# Reading an antibody interface with a ferredoxin-type domain

The starting design is an antibody Fv, a pair of heavy and light variable domains totalling 228 residues. It sits against a bacterial 2Fe-2S ferredoxin-type domain-containing protein, covering a short helix and the loops on either side.

Target sequence: MSDLEFQKRTVKIKLYAEEHSFDVEPDETILQAAMNEGLDPPFSCQIGICTTCRAMLKSGKVEMEERDGLTDDEIEEGYVLTCQSHPLTDDVYVDYDV

Starting design: VH: QVQLVQSGAEVKKPGASVKVSCKAFGYTFTRNLIHWVRQAPGQGLEWVGWIAPRNGITKYAQKFQGRVTMTRDTSISTAYMELSRLRSDDTAVYYCARLVLKDYSQALDVWGQGTMVTVSS VL: DIQMTQSPSSVSASVGDRVTIACRASQDIGINLNWYQQRPGKAPQLLIYAASNLQSGVPSRFSGSGSGTDFTLTINSLQPEDFATYYCQQSYTQMLTFGGGTKLEIK

A model of the two together, with the target as the first chain:
Amino acid sequence: MSDLEFQKRTVKIKLYAEEHSFDVEPDETILQAAMNEGLDPPFSCQIGICTTCRAMLKSGKVEMEERDGLTDDEIEEGYVLTCQSHPLTDDVYVDYDV
Amino acid sequence: QVQLVQSGAEVKKPGASVKVSCKAFGYTFTRNLIHWVRQAPGQGLEWVGWIAPRNGITKYAQKFQGRVTMTRDTSISTAYMELSRLRSDDTAVYYCARLVLKDYSQALDVWGQGTMVTVSS
Amino acid sequence: DIQMTQSPSSVSASVGDRVTIACRASQDIGINLNWYQQRPGKAPQLLIYAASNLQSGVPSRFSGSGSGTDFTLTINSLQPEDFATYYCQQSYTQMLTFGGGTKLEIK
């Protein structure tokens, strides 16, 4: 089910009261790309079973490989697991400070 | 397979600078941070800093701020650490290591062989 | 800074013994704790990541446990090649810190 083709896209994040923009490669998640940019976002499991890497999706669309760590209510509220998320649009903005 | 190969041993006098190289093989160089860690003779491991090869951003341990410069050349998959104003207590083996994101964590999964830097008069 | 305290600083043991090494973090780091083995004259090698996961190729006689602030590396049935120094390292932040090391000497 994770055999999706993604495109390289620029993502914006808010982390510790600062905004950052960076490219996410087709084979990276948002969390992976942030780490590879030298940022230090929160994470734990990285396999989609916990919520430590969650952030609020403020704009754009993402595809999550696994989302078992989020309840249906959390998904409706706009939360995504950044350790599982690939940007689908060029205007993705996620907010870790929520 | 995945490998980090460092430049050879250096002997320097106090006040000089040294630049150690770390060439990556077997993976995409821009997809991992490179950390530098040193070990004085008979002592433990001491973190020096890291560089993000993708964009050149660095972070240095406070102790080395102002004396260390980390750079990279992505065209040859090589990271560099330069330490200036050397003093005798900078004598150590300097290691590069790549940071990998693994299940549940991050870790230094591949280390270079180390570069001995000796500072003596 | 997150400080890592290892104990003991050295231990002597015989082949076949069980050895336990402790590591304590100055704050809660969850399971973000790695162990490295450094044989004499060699670079460190990753042994255990995320407190308890064995790196590929590491013998099953090695195990790690703990979470929060207190962590343990255990070596069952000690072998001659296990003569080395062992380091814990927090990976909770990218500003890494290492324990002081535990030198394991074979009697």
């Amino acid at each position: 089910m994770s055999d999706l083709e993604f495109q390289k896209r620029t993502v914006k994040i808010k982390l510790y009261a600062e905004e950052h923009s960076f490219d996410v490669e087709p084979d990276e998640t948002i969390l992976q790309a942030a780490m590879n940019e030298g940022l230090d976002p929160p994470f734990s499991c990285q396999i989609g079973i916990c919520t430590t890497c969650r952030a609020m999706l403020k704009s754009g669309k993402v595809e999550m490989e696994e989302r078992d760590g989020l309840t249906d209510d959390e998904i409706e509220e706009g939360y995504v697991l950044t350790c599982q998320s690939h940007p689908l649009t060029d205007d993705v903005y996620v907010d870790y400070d929520v | 397979q995945v490998q980090l190969v460092q430049s050879g041993a250096e002997v320097k006098k106090p006040g000089a600078s040294v630049k150690v190289s770390c060439k990556a093989f077997g993976y995409t160089f821009t997809r991992n941070l490179i950390h530098w860690v040193r070990q004085a003779p008979g002592q433990g491991l001491e973190w020096v800093g890291w560089i993000a090869p993708r964009n050149g951003i660095t972070k240095y341990a406070q102790k080395f701020q102002g004396r260390v410069t980390m750079t990279r050349d992505t065209s040859i998959s090589t990271a560099y650490m330069e330490l200036s104003r050397l003093r005798s207590d900078d004598t150590a083996v300097y290691y590069c290591a790549r940071l990998v994101l693994k299940d549940y964590s991050q870790a230094l999964d591949v280390w270079g062989q180390g570069t001995m830097v000796t500072v003596s008069s | 800074d997150i400080q890592m305290t290892q104990s003991p600083s050295s231990v002597s043991a015989s082949v076949g013994d069980r050895v336990t090494i402790a590591c304590r973090a100055s704050q809660d780091i969850g399971i973000n704790l790695n162990w490295y083995q450094q044989r004499p004259g060699k670079a460190p090698q990753l042994l255990i990541y995320a407190a308890s996961n064995l790196q590929s190729g590491v013998p099953s006689r090695f195990s790690g446990s703990g979470s929060g602030t207190d962590f343990t590396l255990t070596i069952n049935s000690l072998q001659p090649e296990d003569f080395a120094t062992y380091y814990c390292q927090q990976s909770y932040t990218q500003m890494l810190t290492f324990g002081g090391g535990t030198k394991l000497e074979i009697k």

Every structure and binding change described here is a computational prediction, not a laboratory observation. Antibody residues carry the prefix H: or L: for the heavy or light chain, and target residues have none. Numbering runs sequentially along each chain rather than following an antibody scheme.

The heavy chain supplies most of the interface through its binding loops, or CDRs. H:Arg31, H:Arg54 and H:Asn55 face an acidic patch made of the target's Glu25, Asp27, Glu28 and Glu37. H:Leu101 lies against the helix, and H:Trp50 covers Gly38 just past its end. H:Lys102, H:Tyr104, H:Ser105 and H:Gln106 meet the loop running from Phe43 to Ile47, while L:Gln94 reaches Met35 and Leu39.

Each mutant is built on and compared with the baseline, the best design so far.

## CDR-H2 and the acidic patch

H:Asn55 to His is worth a look, because it is predicted to impair binding. The asparagine hydrogen bonds to Glu37, whereas the mutant cannot be placed reliably on the target. Histidine can also donate a hydrogen bond, but its ring may present the donor in an unsuitable position.

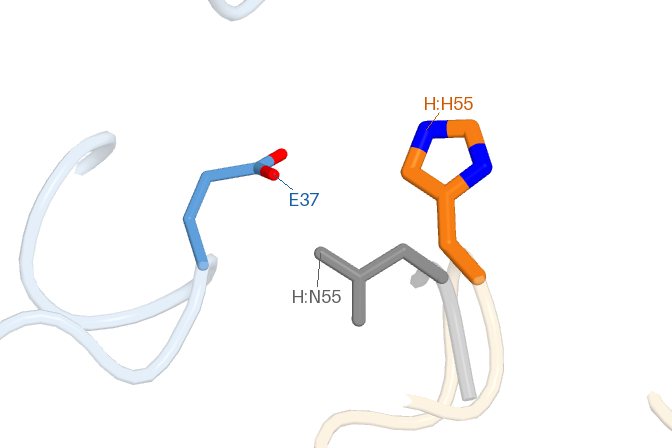
H:Asn55 to His laid onto the baseline pose near Glu37, with the old side chain in gray, the new one in orange and the target in blue. The close-ups each come from a single predicted structure, whose polar contacts are dashed; the text goes by what most predictions agree on, which may be fewer bonds.

The mutant pairing H:Asn55 to Ile with L:Tyr92 to Ala is expected to lose affinity. Isoleucine's side chain cannot hydrogen bond to Glu37, which is a plausible cost. L:Tyr92 has no consistent target contact in the baseline, but without a trustworthy mutant structure, its part stays open.

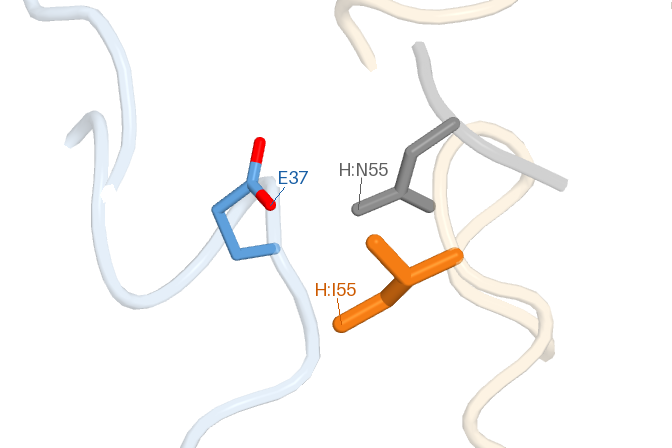
H:Asn55 to Ile beside the target's Glu37.

For H:Arg54 to Trp with L:Tyr92 to Phe, we'd expect weaker binding than the baseline's. The arginine forms salt bridges with Glu28 and Glu37, and a neutral indole cannot replace them. No clear binding mode emerges, so lost charge pairing is only an inference, and the missing light-chain hydroxyl could matter too.

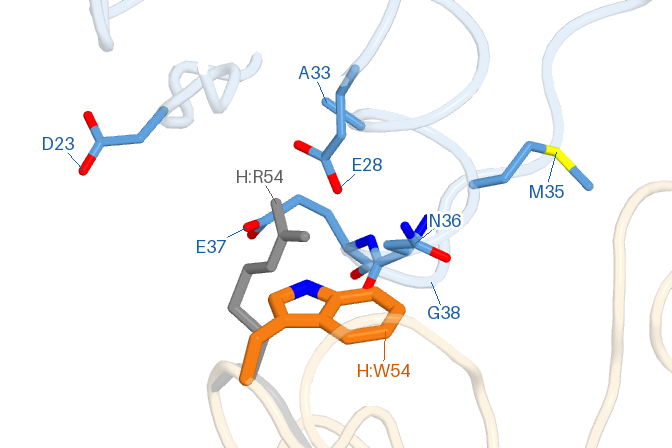
H:Arg54 to Trp laid onto the baseline pose, with target residues including Glu28, Asn36 and Glu37.

## CDR-H3, between helix and loop

Here is the prediction for H:Tyr104 to Arg: binding is down. The tyrosine rests against Cys45 and Ile47, and its backbone hydrogen bonds to that of Cys45. The mutant's placement is uncertain, but a flexible, charged side chain probably suits this nonpolar spot poorly, however acidic the target is overall.

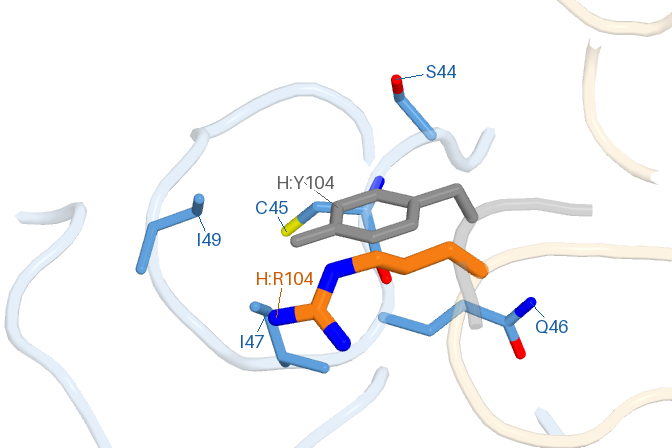
H:Tyr104 to Arg laid onto the baseline pose beside the target's Cys45, Gln46 and Ile47.

Judged against the baseline, H:Leu101 to Tyr has a looser predicted hold. Leucine nestles against Gln32 and Met35 on the helix, and the tyrosine version finds no convincing fit. One possibility is that its hydroxyl ends up somewhere with neither room nor a hydrogen-bond partner.

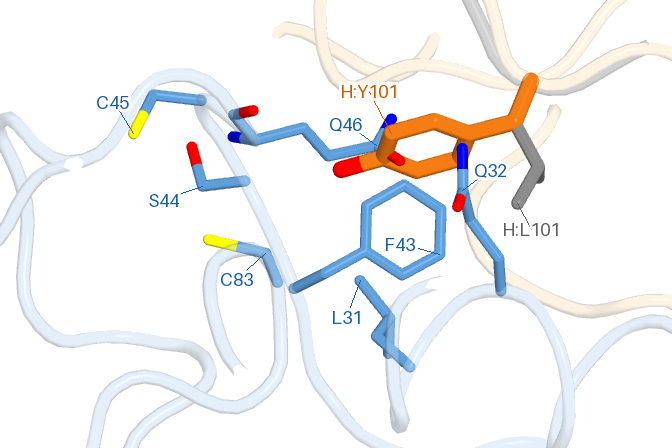
H:Leu101 to Tyr laid onto the baseline pose, with target residues including Gln32, Phe43 and Gln46.

## Around the helix and its acidic flank

Combining H:Trp50 to Tyr with H:Arg54 to Tyr impairs computed binding. The first mutation shrinks the ring over Gly38, and the second removes the charge that pairs with Glu28 and Glu37. The new contacts are unresolved. Suspicion falls on losing the arginine, as in the earlier tryptophan mutant, though neither case isolates it.

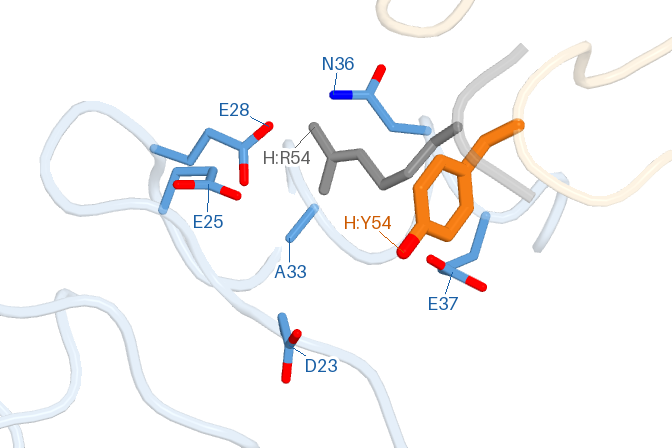
H:Arg54 to Tyr among target residues including Glu25, Glu28 and Glu37.

The H:Leu33 to Pro mutant is predicted to lose affinity. This CDR-H1 leucine only grazes Met35 and Asn36, so its contacts hardly explain the result, and the mutant offers no dependable geometry. Proline restricts the backbone and lacks an amide hydrogen, which might disturb the support for neighboring residues.

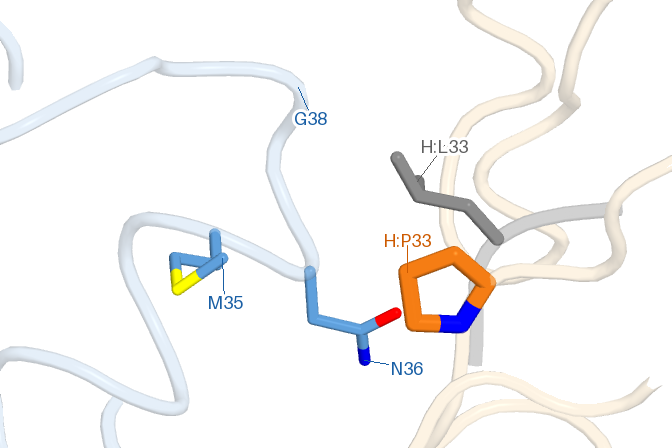
H:Leu33 to Pro near the target's Met35, Asn36 and Gly38.

With H:Arg31 to Leu and H:Leu101 to Ile, we'd expect binding to fall below the baseline's. H:Arg31 forms a salt bridge with Asp27, lies along Glu25 and Glu28, and hydrogen bonds through its backbone to Asn36. Leucine brings no charge to this patch, while isoleucine changes the shape offered to Gln32 and Met35. Either could hurt, and the modelled complex is too uncertain to say which.

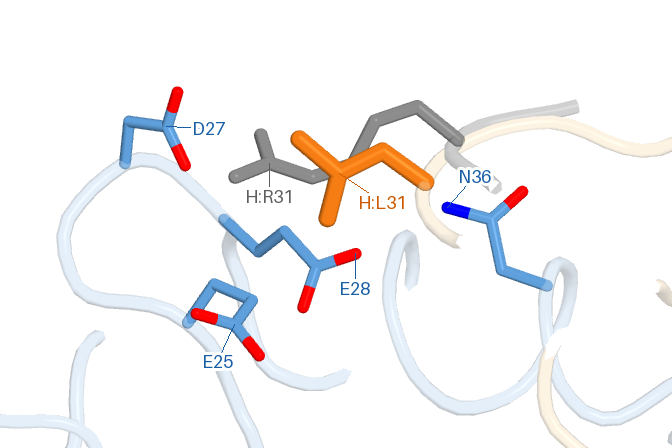
H:Arg31 to Leu facing the target's Glu25, Asp27, Glu28 and Asn36.

## The CDR3 loops and their neighbors

For H:Gln106 to Trp with L:Gln94 to Tyr, the call is that predicted binding goes down. H:Gln106 leans on Phe43, while L:Gln94 touches Met35 and hydrogen bonds to the Leu39 backbone. The mutant has no well-defined position on the target. Bulky rings may be unable to follow the paths of these slender polar side chains.

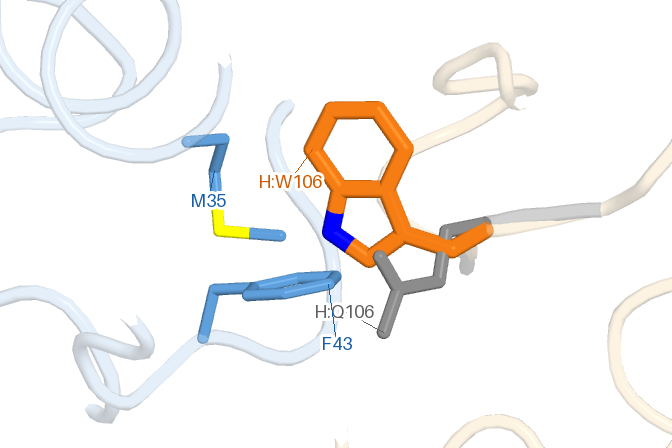
H:Gln106 to Trp laid onto the baseline pose beside the target's Met35 and Phe43.

Next to the baseline, H:Leu33 to Ile with H:Tyr104 to Phe has a looser modelled grip. Both mutations are conservative: one moves a branch near Met35 and Asn36, and the other removes the hydroxyl from the ring against Cys45 and Ile47. The old contacts give no clear reason for the loss, and new ones cannot be assigned.

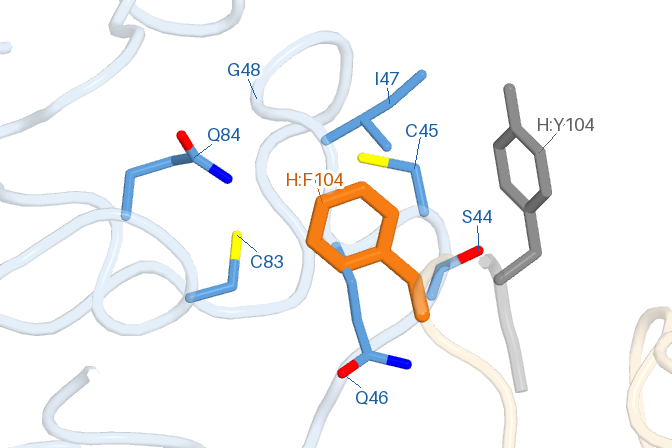
H:Tyr104 to Phe laid onto the baseline pose, with target residues including Cys45, Ile47 and Cys83.

H:Tyr104 to Phe with L:Gln94 to Val deserves a look, as it is predicted to weaken binding. Valine cannot make glutamine's side-chain hydrogen bond to the Leu39 backbone. The phenylalanine, shared with the previous mutant, may also be a liability, but it is not tested alone and neither complex is modelled reliably.

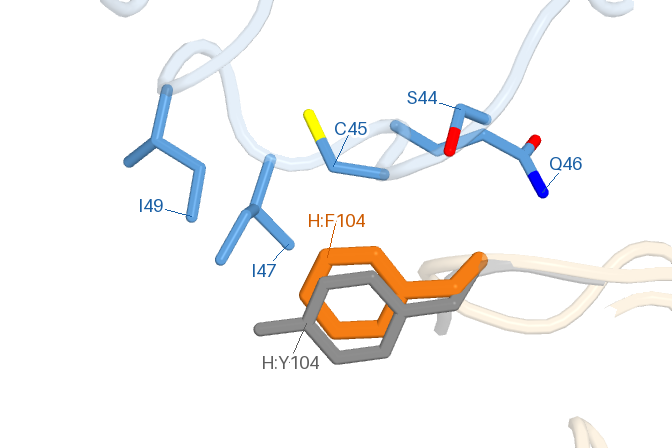
H:Tyr104 to Phe laid onto the baseline pose near the target's Ser44, Cys45, Gln46, Ile47 and Ile49.

## The arginines at the acidic patch

The mutant carrying H:Arg31 to Tyr and H:Arg54 to Pro is expected to give up affinity. It removes the charges that pair with Asp27, Glu28 and Glu37, and proline may also reshape CDR-H2. No credible bound arrangement appears, but the result fits the idea that this patch favors positive partners. The starting design is still the baseline.

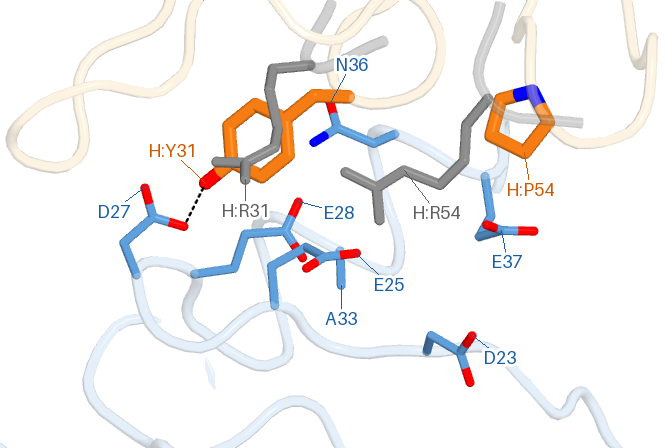
H:Arg31 to Tyr and H:Arg54 to Pro, with target residues including Asp27, Glu28 and Glu37.

## CDR-H3 near Gln46

For H:Ser105 to Gly, we'd expect stronger binding than the baseline's. Serine hydrogen bonds to Gln46 through its backbone. Glycine keeps that bond and adds a backbone-to-backbone one with Ser44. Nearby, H:Leu101 gains contact with Phe43, while H:Tyr104 loses its backbone bond to Cys45.

Glycine takes little space and allows backbone angles that other residues resist, which may let CDR-H3 settle more comfortably against the target loop. This mutant becomes the baseline.

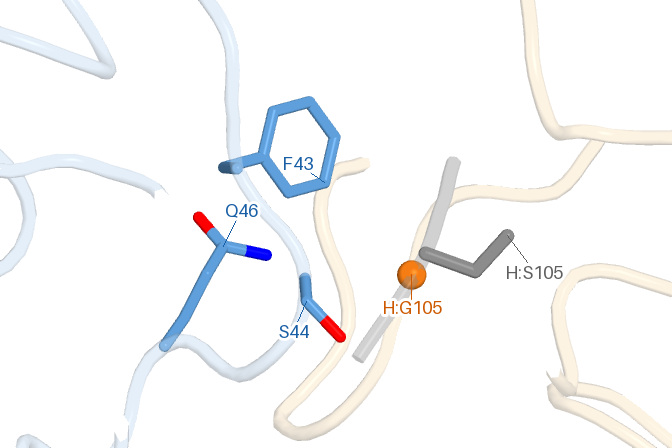
H:Ser105 to Gly beside the target's Phe43, Ser44 and Gln46.

Here is the prediction for H:Leu101 to Phe with H:Lys102 to Leu: binding is up. In the baseline, H:Leu101 touches Gln32, Met35, Phe43 and Gln46. Phenylalanine concentrates on the helix, at Gln32, Met35 and Asn36. H:Leu102 loses the lysine's backbone bond to Gln46 and makes no lasting target contact.

The effects spread. H:Leu33 now rests on Asn36, H:Ile57 meets Gly38, and L:Asn32 hydrogen bonds to the Ser44 backbone. Meanwhile, H:Tyr104 leaves Cys45, and H:Gly105 loses its bonds to Ser44 and Gln46.

Better helix packing may outweigh those losses. The contrast with tyrosine at H:101 could reflect its hydroxyl, but H:102 and H:105 differ too, so phenylalanine cannot take sole credit. Both mutations join the baseline.

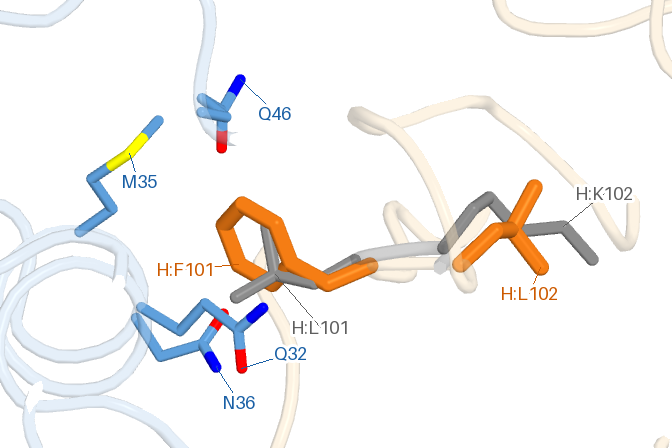
H:Leu101 to Phe and H:Lys102 to Leu, with the old binder laid onto the new pose near the target's Gln32, Met35, Asn36 and Gln46.

## The end of the helix and the adjoining loop

Judged against this baseline, H:Ile57 to Phe with L:Asn32 to Leu has a looser predicted hold. Phenylalanine keeps the Gly38 contact and extends to Leu39, and L:Gln94 gains a hydrogen bond to Asp40. However, L:Leu32 only brushes Ser44 and Gln46, where asparagine bonds to the Ser44 backbone. Losing that bond may cost more than the new contacts return. Neither mutation is kept.

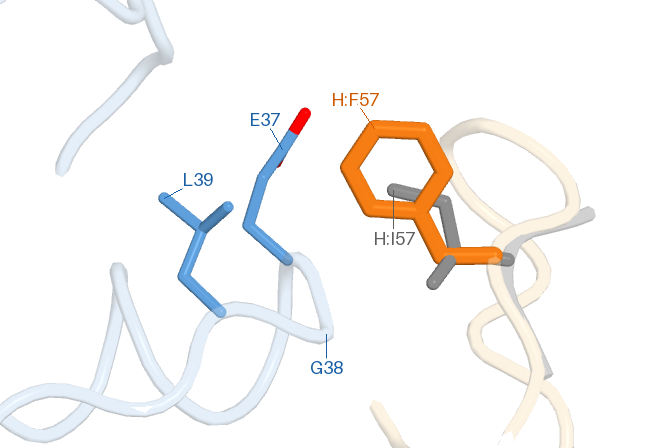
H:Ile57 to Phe beside the target's Glu37, Gly38 and Leu39.

H:Trp50 to Tyr with H:Ile57 to Tyr is worth a look, because it is predicted to improve binding. Both positions stay against Gly38, and H:Tyr50 adds a hydrogen bond to its backbone. Elsewhere, H:Ala52 meets Glu37, H:Gln106 meets Met35, and L:Gln94 gains a hydrogen bond to the Met35 backbone.

Glycine leaves its backbone accessible, which plausibly suits tyrosine's flat ring and polar tip. The mutations' separate shares are unknown, but the result suggests that the earlier H:Tyr50 mutant suffers from losing H:Arg54. Both tyrosines enter the baseline.

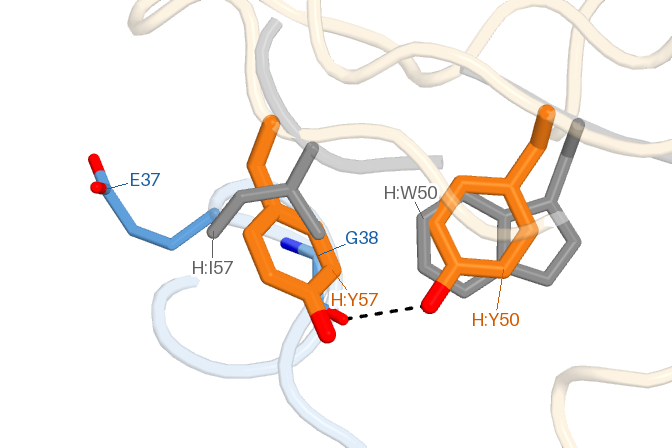
H:Ile57 to Tyr and H:Trp50 to Tyr around the target's Glu37 and Gly38.

For H:Leu33 to Ser with H:Gly105 to Asn, we'd expect far weaker binding than the baseline's. H:Leu33 sits against Asn36, and serine may be too small to fill that space. H:Gly105 only skims Gln46, yet restoring a side chain could crowd or strain CDR-H3. With no reliable structure for the mutant, these causes cannot be separated. The baseline stands.

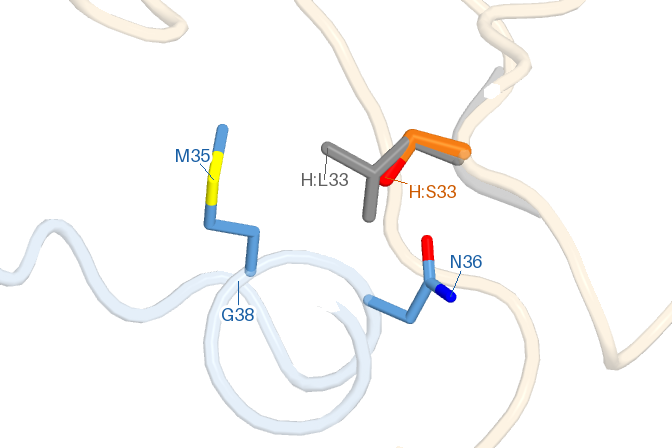
H:Leu33 to Ser near the target's Met35, Asn36 and Gly38.

## The whole interface

The best design carries H:Trp50 to Tyr, H:Ile57 to Tyr, H:Leu101 to Phe, H:Lys102 to Leu and H:Ser105 to Gly, with the light chain unchanged. It is predicted to bind far better than the start, and its interface is modelled with confidence.

Final design: VH: QVQLVQSGAEVKKPGASVKVSCKAFGYTFTRNLIHWVRQAPGQGLEWVGYIAPRNGYTKYAQKFQGRVTMTRDTSISTAYMELSRLRSDDTAVYYCARLVFLDYGQALDVWGQGTMVTVSS VL: DIQMTQSPSSVSASVGDRVTIACRASQDIGINLNWYQQRPGKAPQLLIYAASNLQSGVPSRFSGSGSGTDFTLTINSLQPEDFATYYCQQSYTQMLTFGGGTKLEIK

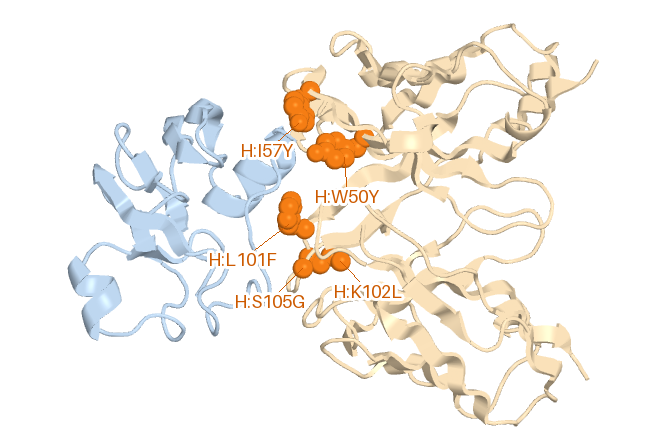
The whole final complex, with the target in pale blue, the binder in pale orange and side chains that differ from the start as orange spheres.

At the acidic patch, the predictions favor positive charge and a compact hydrogen-bond donor: H:Arg31 for Asp27, H:Arg54 for Glu28 and Glu37, and H:Asn55 for Glu37. Along the helix they favor nonpolar packing, with H:Phe101 across Gln32, Met35 and Asn36, and H:Leu33 against Asn36. Over Gly38, they favor tyrosines at H:50 and H:57 together.

The target loop that follows appears to want polar partners for its backbone, namely L:Gln94 at Leu39 and L:Asn32 at Ser44. In the final model, H:Gln106 also hydrogen bonds to Gln46, L:Tyr92 rests on Ser44 and H:Tyr104 covers Ile47. Glycine is preferred at H:105, the only predicted gain traced to a single mutation.

The predictions argue against histidine at H:55, proline at H:33, tyrosine at H:101 and arginine at H:104. On the less direct evidence of paired mutations, they also discourage removing the arginines at the acidic patch or trading the interface's asparagines and glutamines for greasy or aromatic side chains.